The target was a bacterial molybdopterin dinucleotide-binding domain-containing protein.

Target sequence: MNPLGGEKSSPIPIVIITYKDLFLWAARYKSVSDVDYERRAAQISLSADDLKSLGIDDSAQVRLANEFGSIVVQAKLDPRCPKGFGFMPRSRLTNRLTNYDPTRAKNPNFKRIEVTVEPVS

Starting minibinder sequence: SEEEIEELRAEVERLIERLAREGPKEDAEEFRRYYRENAREWAGRSEIEYIAFFIIIIRQAREMLGQ

Modelled complex:
């Protein structure tokens, strides 16, 4: 019996709002280890309503996917996060969900990224 | 809503002032500059995105204060 997860949840659409995390940018080489950097970057903040729709708790792993790729990150509750949105720090991980091209002289500012989100079982 | 935005802005201003007094001084100045520089860009976006900006700023400020 699986009373918390139910039979299954459909992936839900989320618009990721990316931001520049000062801890990752200002002091990444002196104030955090490489492991702490990756752990901090591999998080998505979601609303309580969206966590409930997914049938998961704070700290569960989720898959974020779109036409460009997919990544696995840890979900985090933010009680002020609007339903349908997620917050993630800009990083090499979020570039995997965009058409980022390292050979290009300039890439677009990827402030909004559309994904589907589903639990990792 | 406009009411939510005003409440969030007020909270941001309180946290930034507290960070300037109690937080790491160099990081506090950089954070205030970051907030001021980005607030105009985000104000030009949708209401939802503008609200998200304030929520993100509040969370980061509280983390810097150890809350």
């Amino acid at each position: 019996m699986n009373p918390l997860g139910g039979e299954k949840s459909s992936p839900i659409p989320i618009v990721i709002i990316t931001y520049k995390d000062l801890f990752l940018w200002a002091a990444r080489y002196k104030s955090v280890s490489d492991v702490d950097y990756e752990r901090r970057a591999a998080q998505i903040s979601l609303s309580a309503d969206d966590l409930k729709s997914l049938g998961i708790d704070d700290s569960a792993q989720v898959r974020l996917a779109n036409e460009f790729g997919s990544i696995v990150v840890q979900a985090k509750l933010d009680p002020r996060c609007p339903k349908g949105f997620g917050f993630m720090p800009r990083s090499r991980l979020t570039n995997r969900l965009t058409n980022y091209d390292p050979t290009r002289a300039k890439n677009p500012n990827f402030k909004r990224i559309e994904v589907t989100v589903e639990p990792v079982s | 809503s406009e009411e939510e935005i005003e409440e969030l802005r007020a909270e941001v201003e309180r946290l930034i002032e507290r960070l300037a007094r109690e937080g790491p001084k160099e990081d506090a100045e950089e954070f205030r500059r970051y907030y001021r520089e980005n607030a105009r860009e985000w104000a030009g976006r949708s209401e939802i995105e503008y609200i998200a900006f304030f929520i993100i700023i509040i969370r980061q400020a509280r983390e810097m204060l150890g809350q």

All structures and effects on binding were predicted by computation, and none was measured.

The first mutant carried E30→D and Y34→T in the binder's second helix, and the predicted loss was large. E30 had rested against target L22, while Y34 had lain along target K20 and hydrogen-bonded to its backbone. With both side chains shortened, no reliable binding arrangement emerged, possibly because they could no longer reach this part of the target.

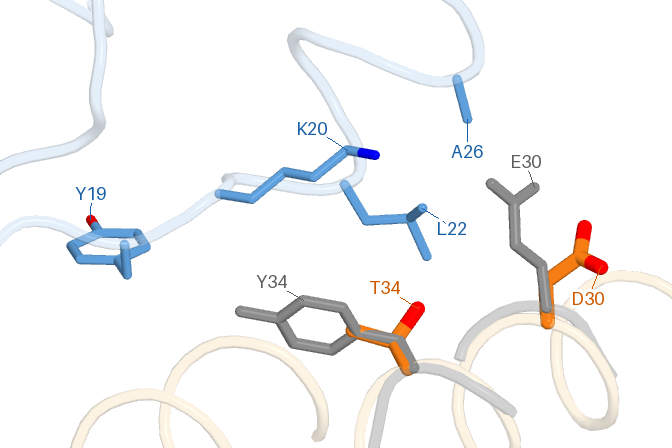
Y34→T and E30→D are overlaid on the earlier pose near target K20 and L22, with old side chains gray, new ones orange and target residues blue. Only one of the repeated predictions is pictured each time, with dashes for its possible hydrogen bonds; the description keeps to bonds found in a majority of the models.

V12→A in the first helix and I51→E in the third were together predicted to boost binding. Neither position touched the target consistently before or after, and binder Q60 lost its hydrogen bond to the backbone of target L22, so the contacts did not explain the gain. Both mutations were carried forward.

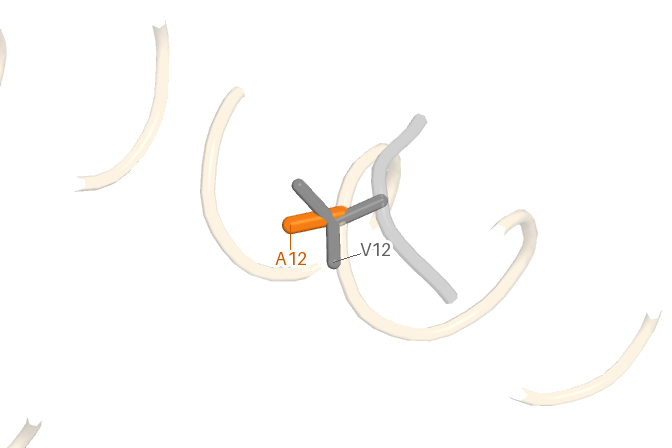
V12→A is shown, with no target residue near enough to draw.

Combining R45→W in the loop before the third helix with R59→F and Q60→E in that helix had a strongly negative predicted effect. R45 had only grazed the target and Q60 had leaned on target Y19, but R59 had made a salt bridge to target D78 and hydrogen bonds to Y19 and S45. Phenylalanine can supply neither kind of bond, which may be one reason this mutant could not be placed with confidence.

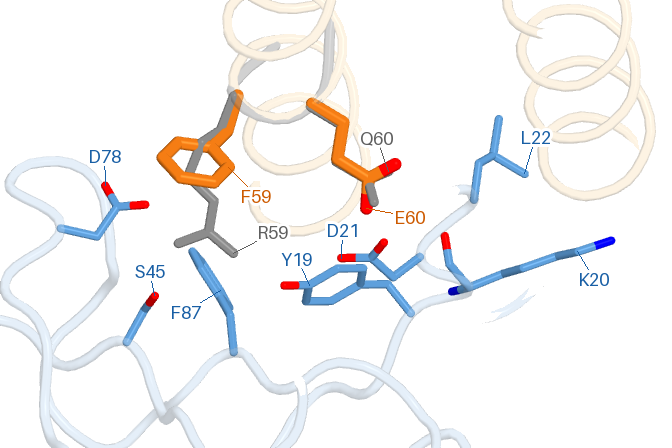
R59→F and Q60→E are overlaid on the earlier pose beside target Y19, S45 and D78.

With I58→T and E63→Q in the third helix, predicted affinity was essentially unchanged, and neither mutation was kept. Position 58 skimmed target R80 in both forms. Glutamine at 63 gave up the salt bridge to target R40, while binder Q60 gained a hydrogen bond to the backbone of target K20. The bridge may have been worth little, or its loss may have been offset.

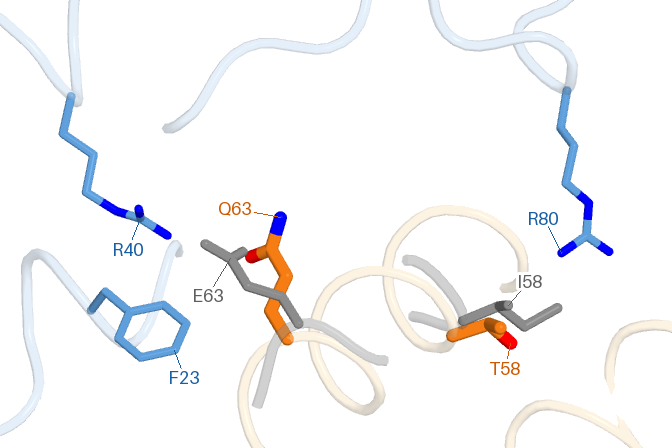
E63→Q and I58→T appear with target F23, R40 and R80.

A mutant bearing R40→E, W42→F and G44→K in the binder's second helix was predicted to bind worse than the best design so far. Positions 40 and 44 made no lasting contact in either design, and phenylalanine at 42 met target I17 and K111 as tryptophan had. The contacts offered no clear cause.

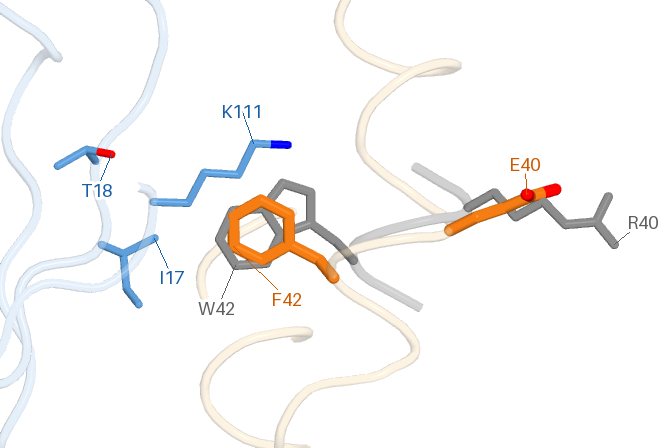
Binder W42→F and R40→E are drawn with target I17, T18 and K111.

E41→Q in the second helix, paired with R59→L in the third, sharply decreased predicted affinity. E41 had formed a salt bridge with target K111, and R59 another with target D78. The mutant had no dependable pose, plausibly because neutral replacements removed charge pairing on both helices at once.

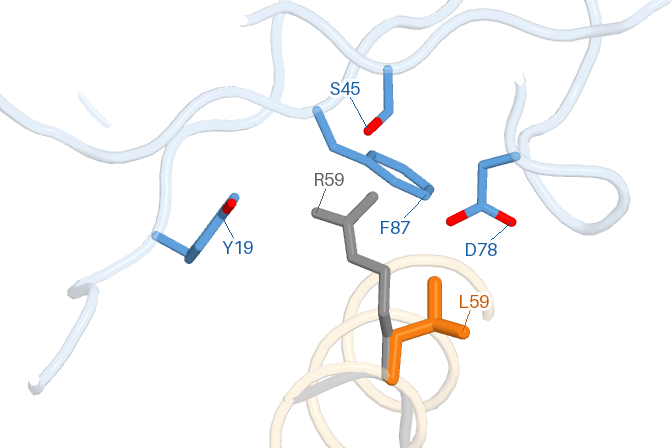
R59→L is superimposed on the earlier pose near target Y19, S45, D78 and F87.

The combination of L8→I and E11→S in the first helix with I48→D in the third gave a large predicted loss. L8 had brushed target R80, E11 had paired with its charge, and I48 had covered target P82 and F85. A short, charged aspartate may have suited that nonpolar patch poorly, but the mutant's placement was uncertain and no single mutation could be blamed.

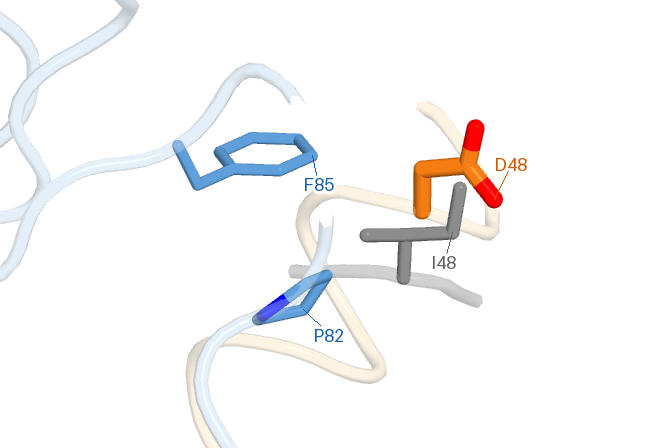
I48→D is shown beside target P82 and F85.

Three mutations in the third helix, I55→K, I56→A and R59→Q, were predicted to diminish binding greatly. I55 had lain against target R80 and F87, I56 against I17, Y19 and F87, and R59 had paired with target D78. No convincing complex formed in the model. A positive charge near R80, reduced hydrophobic bulk and a missing salt bridge could each have contributed.

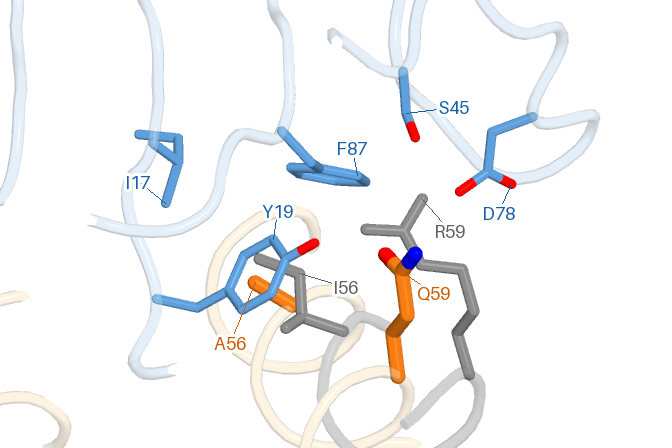
I56→A and R59→Q appear among target I17, Y19, D78 and F87.

For W42→K in the second helix with I48→E and A52→H in the third, the predicted effect was positive. Alanine at 52 had touched only target F87. Histidine also reached R80, C81 and P82, and hydrogen-bonded to D78 and the R80 backbone. Its ring, able to combine packing with polar bonds, probably suited this target loop, although its contribution was not isolated. K42 gave up the tryptophan's contacts with target I17 and K111, and E48 kept P82 but left F85. The binder shifted, its E4 replacing E11 as the partner of target R80. This mutant became the best design so far.

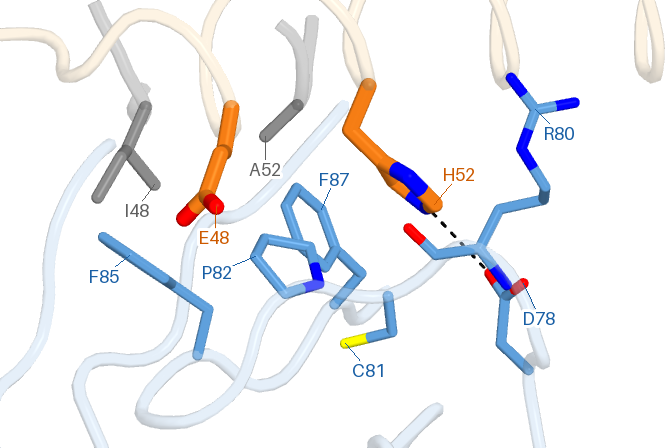
A52→H and I48→E are shown with target D78, R80, C81, P82, F85 and F87.

Predicted affinity fell steeply when I16→V in the first helix was combined with G44→K in the second. I16 had made no stable contact and G44 had only skirted target R112, and neither replacement engaged the target. The binder nevertheless moved, losing the salt bridges from its E4 and E30 to target R80 and K20, respectively. The local contacts did not reveal why.

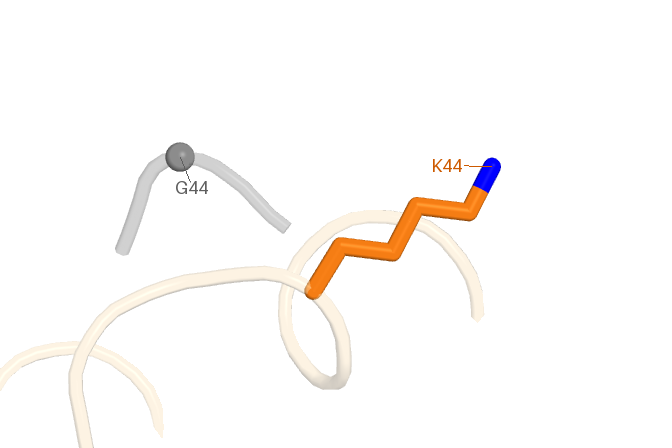
G44→K is shown with the earlier binder overlaid on the new pose and no target residue close enough to draw.

The mutant with I55→V, I56→P and E63→R in the third helix was predicted to bind far worse. The original residues had met target R80, the Y19 and F87 rings, and R40, respectively, and the mutant found no trustworthy pose. Proline may have distorted the helix, while arginine at 63 could have turned attraction to target R40 into repulsion.

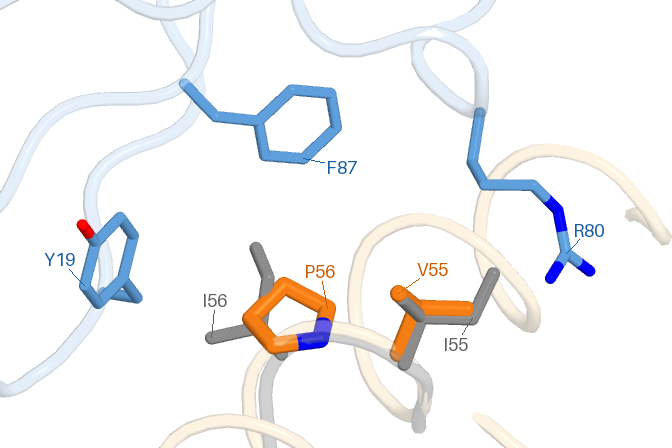
I56→P and I55→V are overlaid on the earlier pose near target Y19, R80 and F87.

E48→Q and I55→K, in the same helix, produced a large predicted loss. Glutamine preserved the contact with target P82, but lysine put a positive charge next to target R80, where isoleucine had nestled. Binder H52 also lost its hydrogen bond to the R80 backbone. Repulsion at position 55 seemed the likelier cause.

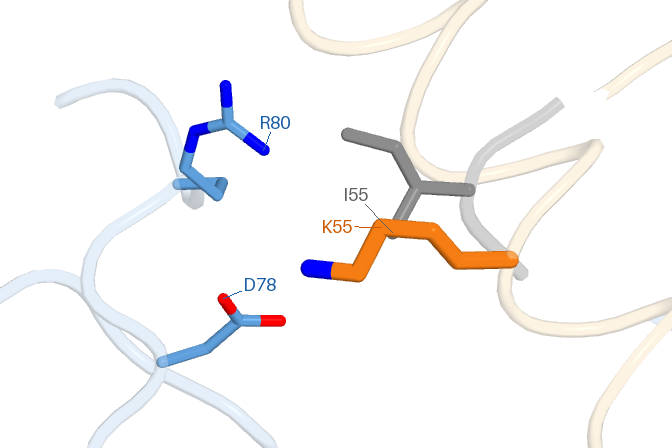
I55→K is drawn beside target D78 and R80.

Introducing H52→V and F54→V into the third helix had a strongly negative predicted effect. Position 54 had no persistent contact either way. Valine at 52 found nonpolar partners in target I17, P82, F85 and F87, but lacked histidine's hydrogen bonds, and the binder shifted. This suggested that hydrophobic contact alone was a poor substitute at this site.

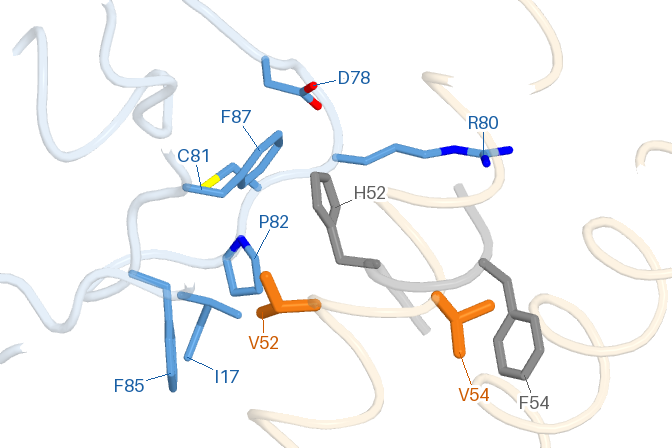
H52→V and F54→V appear with target I17, D78, R80, P82, F85 and F87.

G23→F and R45→L in the binder's loops, together with N38→D in its second helix, greatly increased predicted affinity. Both loop positions had lacked steady partners. Now binder F23 lay against target W25 and Y29, and L45 against target I17, K111 and R112. Position 38 traded a hydrogen bond to target K111 for one to the K20 backbone, and also pressed against Y19 and K20. As the binder repositioned, its I16 reached target L22 and its E30 switched from target K20 to R28. Aromatic packing and the removal of a positive charge near basic target residues may both have helped. All three mutations were retained.

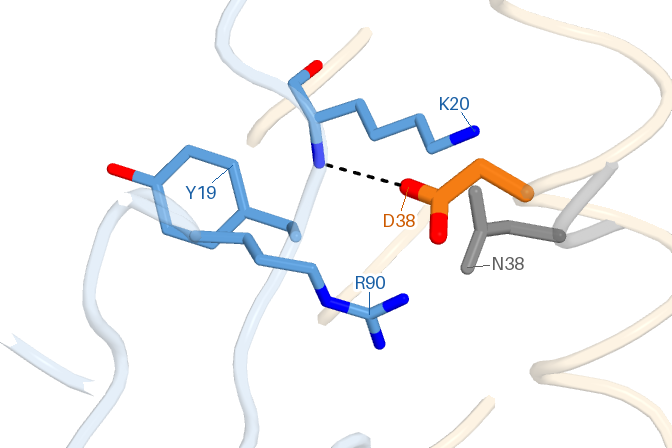
N38→D is shown near target Y19, K20 and R90, with the earlier binder overlaid on the new pose.

E49→F, F53→Y and M64→I in the third helix were predicted to diminish binding severely. Position 53 still touched target Y19, and position 64 still touched target L22 and F23. Phenylalanine at 49 met target P82 and F85, but lost glutamate's contact with I17 and its salt bridge to R112. Binder L45 also parted from R112, so disruption around that arginine was a plausible cause.

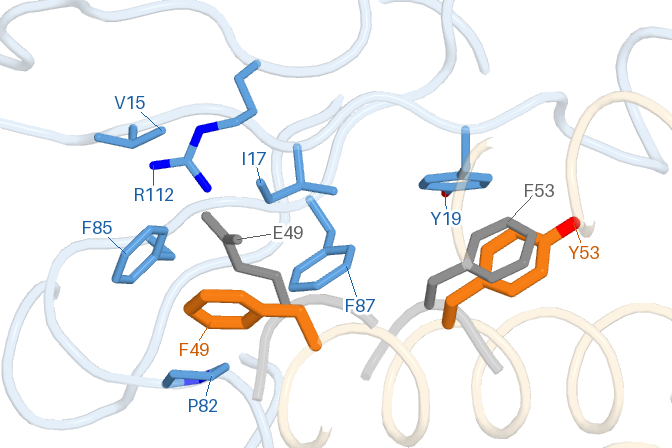
E49→F and F53→Y are drawn with target I17, Y19, P82, F85 and R112.

A mutant combining I16→F in the first helix, F23→M in the following loop and A61→Y in the third helix was predicted to bind much worse. I16 had rested on target L22 and A61 had grazed it, yet neither larger replacement held a contact. Methionine at 23 reached target L22 and W25 but not Y29, against which binder D27 also ceased to pack. An aromatic ring may have spanned W25 and Y29 better than a flexible chain.

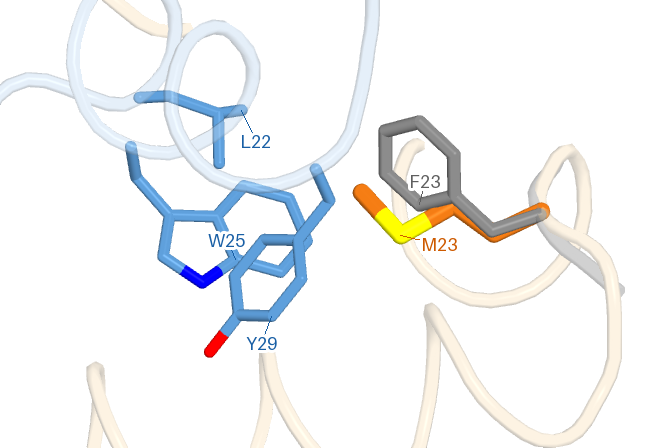
Binder F23→M is shown beside target L22, W25 and Y29.

The best design overall carried V12→A, G23→F, N38→D, W42→K, R45→L, I48→E, I51→E and A52→H. Its interface was modelled with confidence, and it was predicted to bind far better than the starting design.

Final sequence: SEEEIEELRAEAERLIERLAREFPKEDAEEFRRYYREDAREKAGLSEEEYEHFFIIIIRQAREMLGQ

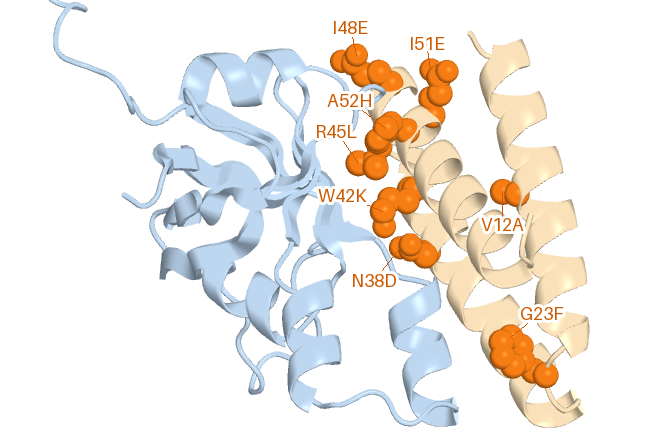
The final complex is shown with the target pale blue, the binder pale orange and side chains differing from the start as orange spheres.

The predictions favored hydrophobic cover over several target patches: an aromatic ring at binder position 23 against W25 and Y29, leucine at 45 against I17, isoleucine at 56 against Y19 and F87, and nonpolar side chains at 16, 31, 57 and 64 around L22. Among these, they favored polar partners matched to the target: histidine at 52 and arginine at 59 for the D78 loop, tyrosine at 34 and aspartate at 38 for the backbone at D21 and K20, and glutamates at 41 and 49 for R90 and R112. They disfavored mutants with lysine at 55 beside target R80, alanine or proline at 56, or replacements for binder E49, H52 or R59. Because the mutations came in groups, each single-position preference remained an inference.